Designing a minibinder against a bacterial O-acetyl-ADP-ribose deacetylase

The surface at issue on this bacterial O-acetyl-ADP-ribose deacetylase was mostly loop. Acidic and amide side chains lay alongside a phenylalanine, a leucine and a proline, with a lysine on a nearby helix and an arginine on a strand. The binder was a 64-residue chain with two helices.

Target sequence: MSLDGDYMELKKNTSIIELKKGDITKQNDIDAIVNAANAELKTGGGVAGAIHRGAGPKLEAACRPLAPIKPGDAVITAAFELPNQYVIHCLGPVYGRDKPEAELLENCYSNALGVAEDNKIESIAFPSISTGAFSYPVEEAAKVALTAVTKKMASLTSVKRIWFILHSDKDLEIYQRQLQKISDGQE

Starting binder: MDIEEFVLEKFNEFRKEFRKRKRELLEKYKGGEAKRIEKEADKFFEAHHELFKALKRIIDEIEQ

The predicted pose of the binder on its target:
Amino acid sequence: MSLDGDYMELKKNTSIIELKKGDITKQNDIDAIVNAANAELKTGGGVAGAIHRGAGPKLEAACRPLAPIKPGDAVITAAFELPNQYVIHCLGPVYGRDKPEAELLENCYSNALGVAEDNKIESIAFPSISTGAFSYPVEEAAKVALTAVTKKMASLTSVKRIWFILHSDKDLEIYQRQLQKISDGQE
Amino acid sequence: MDIEEFVLEKFNEFRKEFRKRKRELLEKYKGGEAKRIEKEADKFFEAHHELFKALKRIIDEIEQ
Repeated sequence: MSLDGDYMELKKNTSIIELKKGDITKQNDIDAIVNAANAELKTGGGVAGAIHRGAGPKLEAACRPLAPIKPGDAVITAAFELPNQYVIHCLGPVYGRDKPEAELLENCYSNALGVAEDNKIESIAFPSISTGAFSYPVEEAAKVALTAVTKKMASLTSVKRIWFILHSDKDLEIYQRQLQKISDGQE
Repeated sequence: MDIEEFVLEKFNEFRKEFRKRKRELLEKYKGGEAKRIEKEADKFFEAHHELFKALKRIIDEIEQ
């Protein structure tokens, strides 16, 4: 248990990163949630399964003309029955297969934020992309994700709130450590 | 205007205004009172979200 200084957020310019444990489909306060998608933009396990179940069957129909996407890509749809306005679908790399892994993962976050800006989105929630079935080591993935997002924050004008919704206490702790390292280095 | 588009537009307007008012309330309160207010606000939102989903499903059935 952290008694104090257990920091779950980072502010930069006009935006804020916040780390939370939870279910990405239950983030009522967020304009757009990010799907950890597959290339065909179909339902699946994990985050993709939860998002497709929450959005209902019209989501897959909306995705059909957009598929397939490539590692690093981000595309946007309506969120349908989800409480959010949009879903941004990102395909992360499969670790050990889709190279260069760090660049492709960085592109997911950078491109998702670009799409969010293009649609005047004010708040976005990310899962931990590629760290489930795609086997990206969580500590490395967290470093890439938080570095990419904090770098992009310098140019954001619409997006004010950026949440990371993490599945476990272990992943939350890993993201916290990486966020603290970034915060310490920024002055 | 398509009735489905109308219903979607009204839910998006509600969602945006509700978030604004929720933030304003939470800025005024701290600690346990803020948590209680947030919990009740979330319950209110969920009820309206369920109504929206029910309306969409009815509209989808009619248009088939």

All structures and binding effects here were computed, and none was measured. A script chose the replacements, applying them each time to the current lead, the best design so far. Replaced positions always belong to the binder.

The first design changed R to F at position 19, in the first helix. The starting binder had no reliable modelled pose, so the arginine had no contacts to describe. In the predictions, the replacement appeared to boost binding greatly, and this became the current lead. F19 lay against the target's N28 and D29, where a flat ring may have helped the helix settle onto the loop.

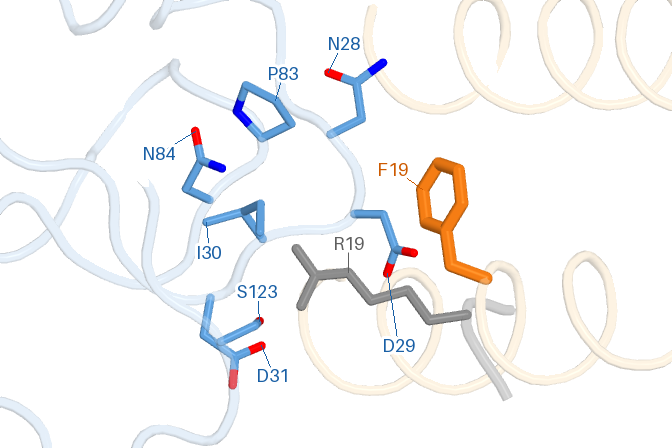
R to F at position 19 near target N28 and D29, with the old side chain gray, the new one orange and target residues blue. Dashes in these pictures mark polar contacts in a single prediction; a bond that most other predictions lack is treated as absent in the text.

Next came K to W at position 16 and F to W at position 52. K16 had formed a salt bridge with the target's E122, and F52 had rested on its E81. One would expect this variant to bind far more weakly than the current lead, and it was dropped. W16 hydrogen-bonded to E122 and W52 still touched E81, but the binder's N12 lost a hydrogen bond to target Q85. The lost charge pair or the added bulk could have been responsible.

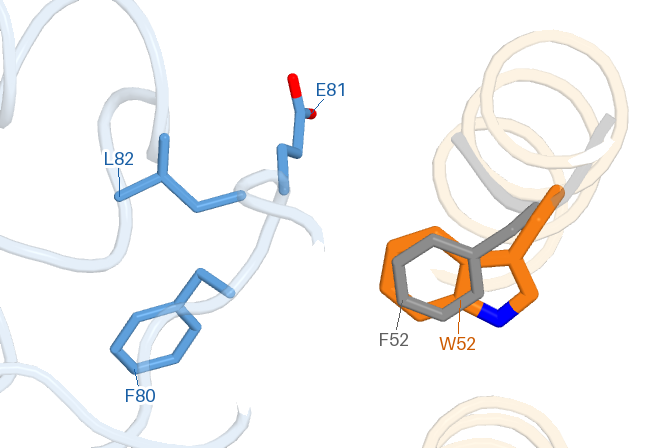
F to W at position 52, beside target F80, E81 and L82.

Another design changed R to E at position 23. R23 had paired with the target's D29 while sitting near the like charge of its R161. The resulting binder was predicted to hold on less avidly. E23 made no lasting contact, although the binder's K16 gained a salt bridge to target D31. Pairing with D29 apparently mattered more than escaping R161.

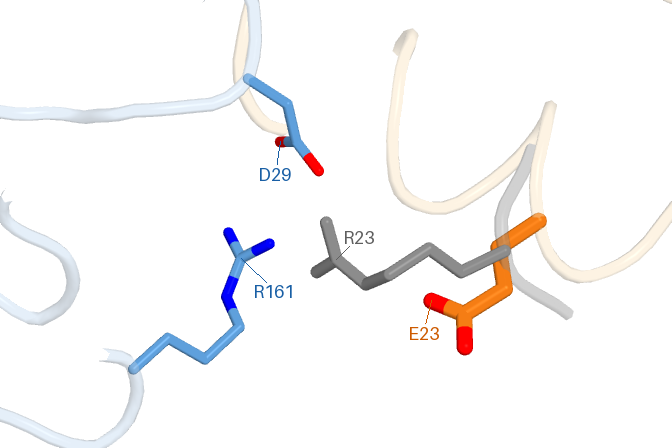
R to E at position 23, with target D29 and R161.

K to S at position 30 came with H to N at position 49. K30, in a loop, had no regular target partner, while H49 hydrogen-bonded to the backbone of target E81 and leaned on P83. The computed binding verdict was unfavorable. N49 lost that bond and only grazed P83, a plausible cause, though it was not tested alone.

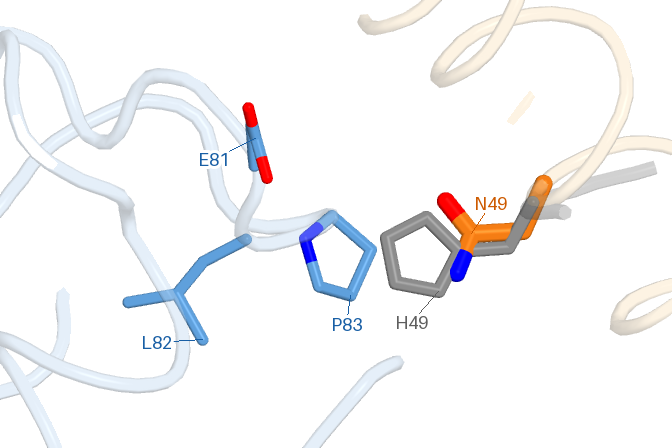
H to N at position 49, with target E81, L82 and P83.

The following design changed L to M at position 8 and H to Y at position 49. L8 had only brushed the target's F80, and H49 had its contacts with E81 and P83. The pair appeared to improve predicted binding, and both were carried forward. M8 packed against F80, while Y49 kept the backbone bond and covered L82 as well as P83. The binder's E63 also gained a salt bridge to target K58. Fuller coverage of the nonpolar patch probably helped, but the credit could not be divided.

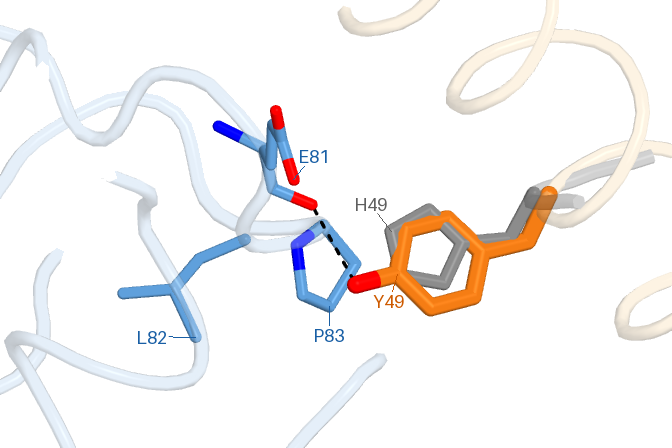
H to Y at position 49, with target E81, L82 and P83.

Then came R to F at position 15 and K to R at position 56. R15 had hydrogen-bonded to the backbone of target N28, I30 and P83 and formed a salt bridge with D31. K56 had lain on F80 and E81, near the like charge of K58. This variant would be expected to bind far more weakly, and it had no dependable pose. Phenylalanine cannot supply arginine's polar network, making position 15 the likelier cause.

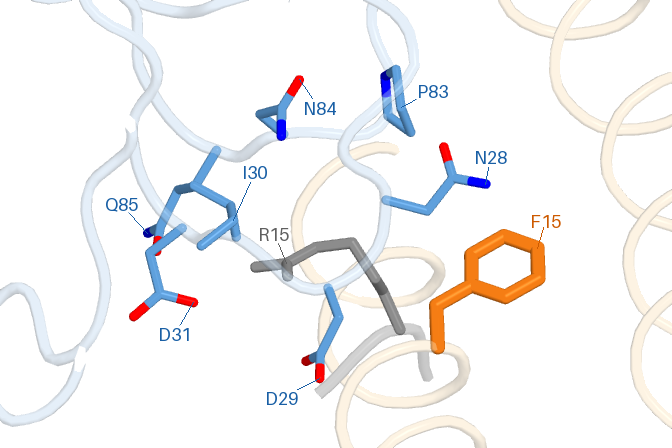
R to F at position 15, laid onto the earlier design's pose, with target N28, I30, D31 and P83.

F to Y at position 52 was paired with K to L at position 56. Both old residues had touched the target's E81, with K56 also on F80 and close to K58. The model indicated more avid binding, and this became the current lead. Y52 hydrogen-bonded to the backbone of F80, and L56 packed on E81. Elsewhere, the binder's N12 switched its bond to the backbone of Q85, and K16 settled against D31. The added hydroxyl, relief of repulsion from K58, or both may have helped.

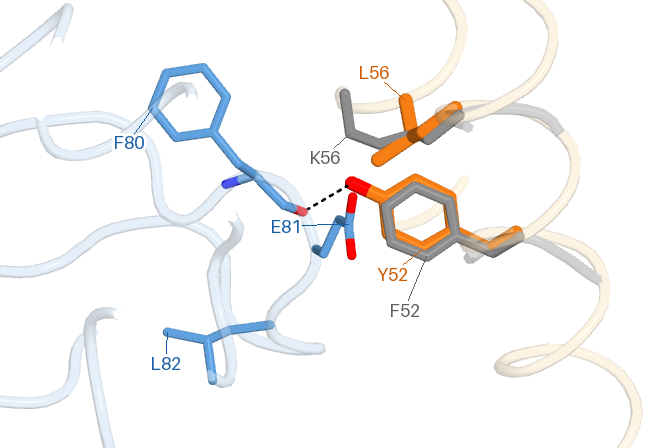
F to Y at position 52 and K to L at position 56, with target F80, E81 and L82.

The next design changed N to H at position 12 and F to L at position 18. N12 had rested on target Q85 and bonded to its backbone, whereas F18 had no persistent target contact. The predicted verdict was strongly unfavorable. H12 bonded to the backbone of N84 instead, the binder's F11 left P83, and R15 lost its bonds to N28 and I30. F18 may have braced the binder's own fold, though this pair could not show that.

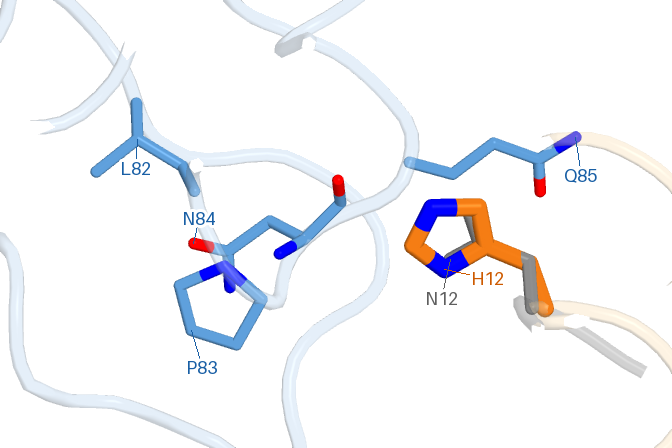
N to H at position 12, with target P83, N84 and Q85.

K to E at position 53 was tried alone. K53 had made only glancing contact with the target's E81. The replacement appeared to compromise modelled binding severely. E53 touched E81 just as lightly, while the binder's K16 left D31 and N12 lost its backbone bond to Q85. Repulsion between the glutamates was plausible, but the contacts hardly explained so large a loss.

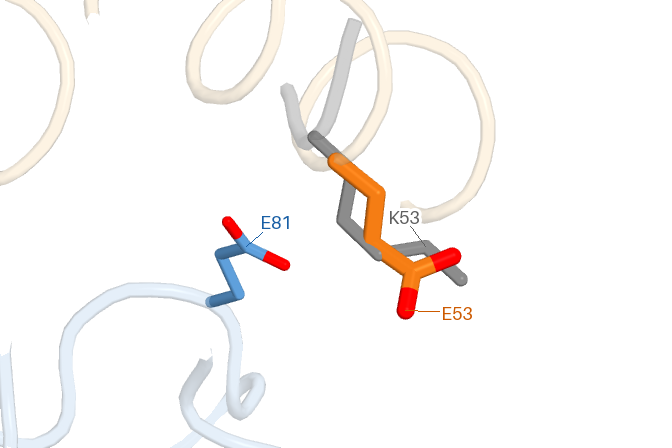
K to E at position 53, beside target E81.

E to L at position 4 replaced a glutamate that had packed against the target's K58 and formed a salt bridge with it. One would expect this variant to bind about as tightly as the current lead, which stayed in place. L4 kept the packing, suggesting that the charge pair was dispensable.

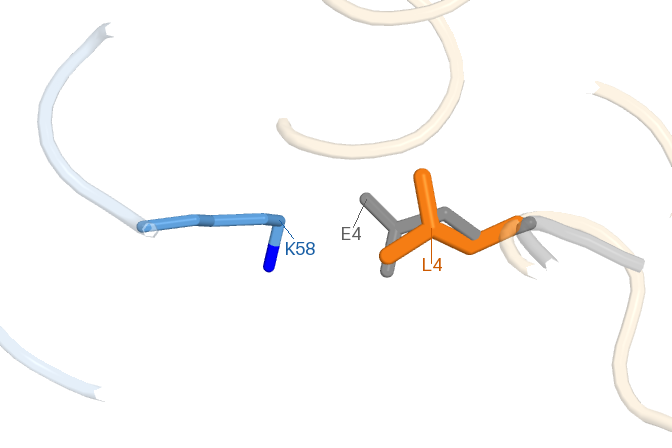
E to L at position 4, beside target K58.

N to H at position 12 returned, now with K to R at position 16. N12 had been bonded to the backbone of target Q85, and K16 had lain on D31. By prediction, this binder should bind about as avidly as the current lead. H12 again bonded to N84, and R16 stayed on D31 while adding a hydrogen bond to Q85. That histidine was tolerated here pointed toward position 18 as the source of the earlier loss.

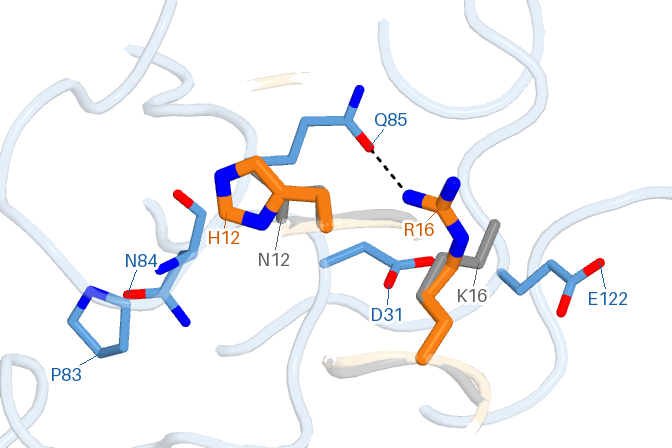
N to H at position 12 and K to R at position 16, with target D31, N84 and Q85.

K to R at position 16 was then combined with K to E at position 43. K16 had touched the target's D31, while K43 had no steady partner there. The computed verdict was neutral. R16 again reached Q85, to no evident benefit, and E43 stayed clear of the target.

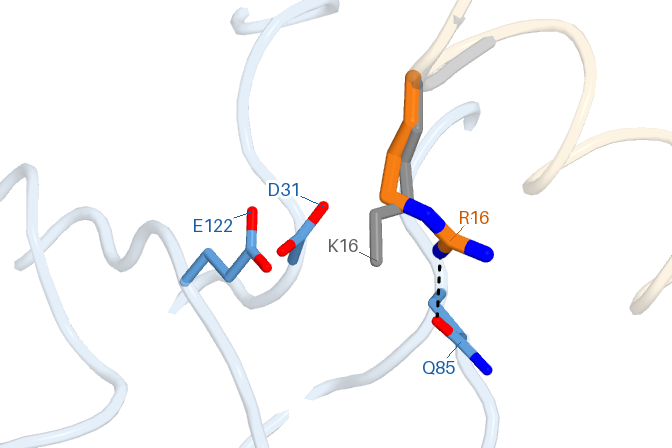
K to R at position 16, with target D31, Q85 and E122.

Another design changed K to E at position 28 and D to E at position 42, neither of which had engaged the target. The pair appeared to leave predicted binding about the same. Both glutamates remained outside the interface, which probably explained why.

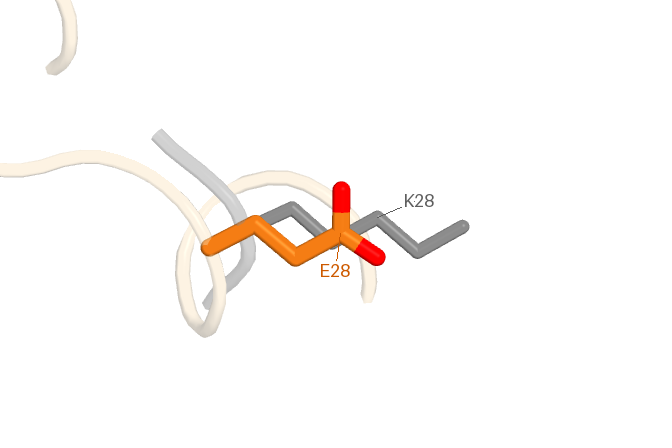
K to E at position 28, with no target residue near enough to draw.

K to R at position 16 was also tried with E to Q at position 46. K16 had rested on target D31, and E46 had hydrogen-bonded to target N28. Roughly equal binding would be expected of this variant. R16 bonded to Q85 while Q46 lost touch with N28, so either both effects were small or they cancelled.

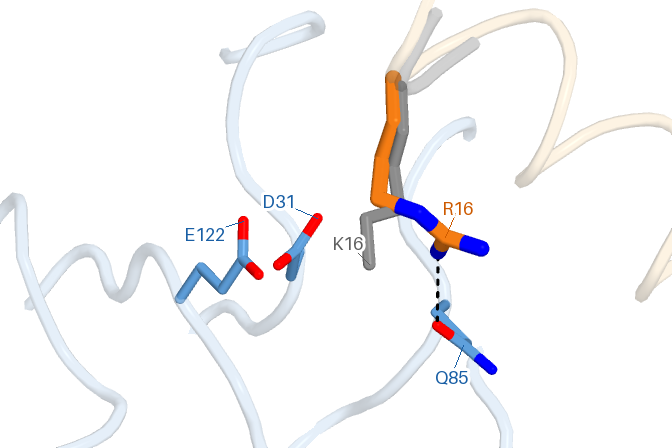
K to R at position 16, near target D31 and Q85.

D to T at position 2 accompanied N to H at position 12. D2 had no stable target contact, and N12 had its backbone bond to target Q85. This binder was modelled as about as avid as the current lead. T2 remained free, and H12 bonded to N84, apparently a fair exchange.

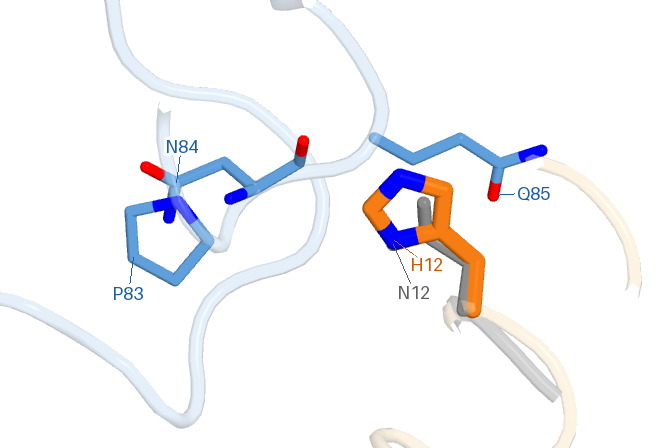
N to H at position 12, near target N84 and Q85.

E to P at position 4 came with L to D at position 56. E4 had paired with the target's K58, and L56 had packed on its E81. The predicted verdict was strongly unfavorable. P4 scarcely reached K58, and D56 formed a salt bridge with K58 but sat near the like charge of E81. Since leucine had been tolerated at position 4, the likelier causes were lost packing, proline distorting the helix, or repulsion from E81.

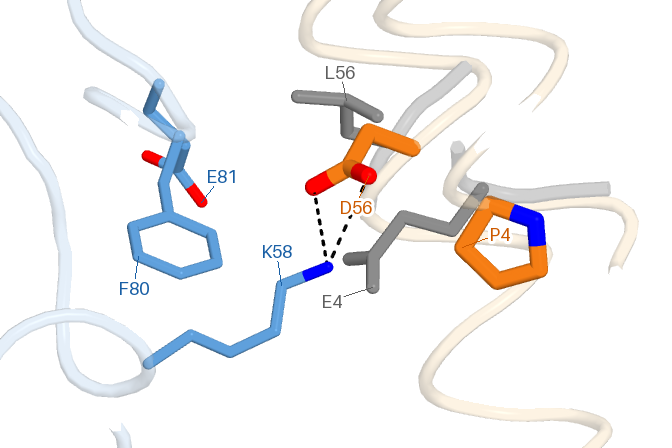
E to P at position 4 and L to D at position 56, with target K58, F80 and E81.

The best design overall was the seventh, carrying M8, F19, Y49, Y52 and L56. It had a confidently modelled interface and was predicted to bind far better than the start.

Final binder: MDIEEFVMEKFNEFRKEFFKRKRELLEKYKGGEAKRIEKEADKFFEAHYELYKALLRIIDEIEQ

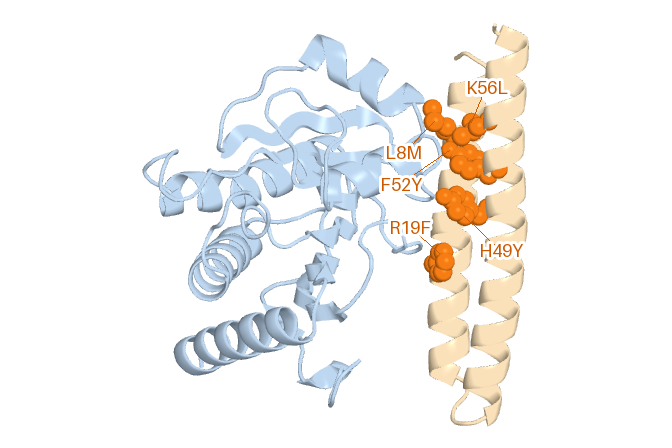
The final complex, with the target pale blue, the binder pale orange and side chains that differ from the start as orange spheres.

The predictions favored a binder that gripped two target loops. On the N28 to D31 loop, they favored an aromatic ring at binder position 19, arginine at 23 to pair with D29, and arginine at 15 to bond to the backbone and D31. On the F80 to Q85 loop, they favored nonpolar packing from M8, F11 and L56, with tyrosines at 49 and 52 bonding to the backbone. In the final model, the binder's R57 and D60 also paired with target E81 and K58.

Binder position 4 accepted glutamate or leucine, 12 asparagine or histidine, and 16 lysine or arginine. The predictions argued against glutamate at 23 or 53. Less certainly, because these came in pairs, they discouraged removing R15, shrinking residues 18 or 49, tryptophan at 16 or 52, proline at 4 and aspartate at 56.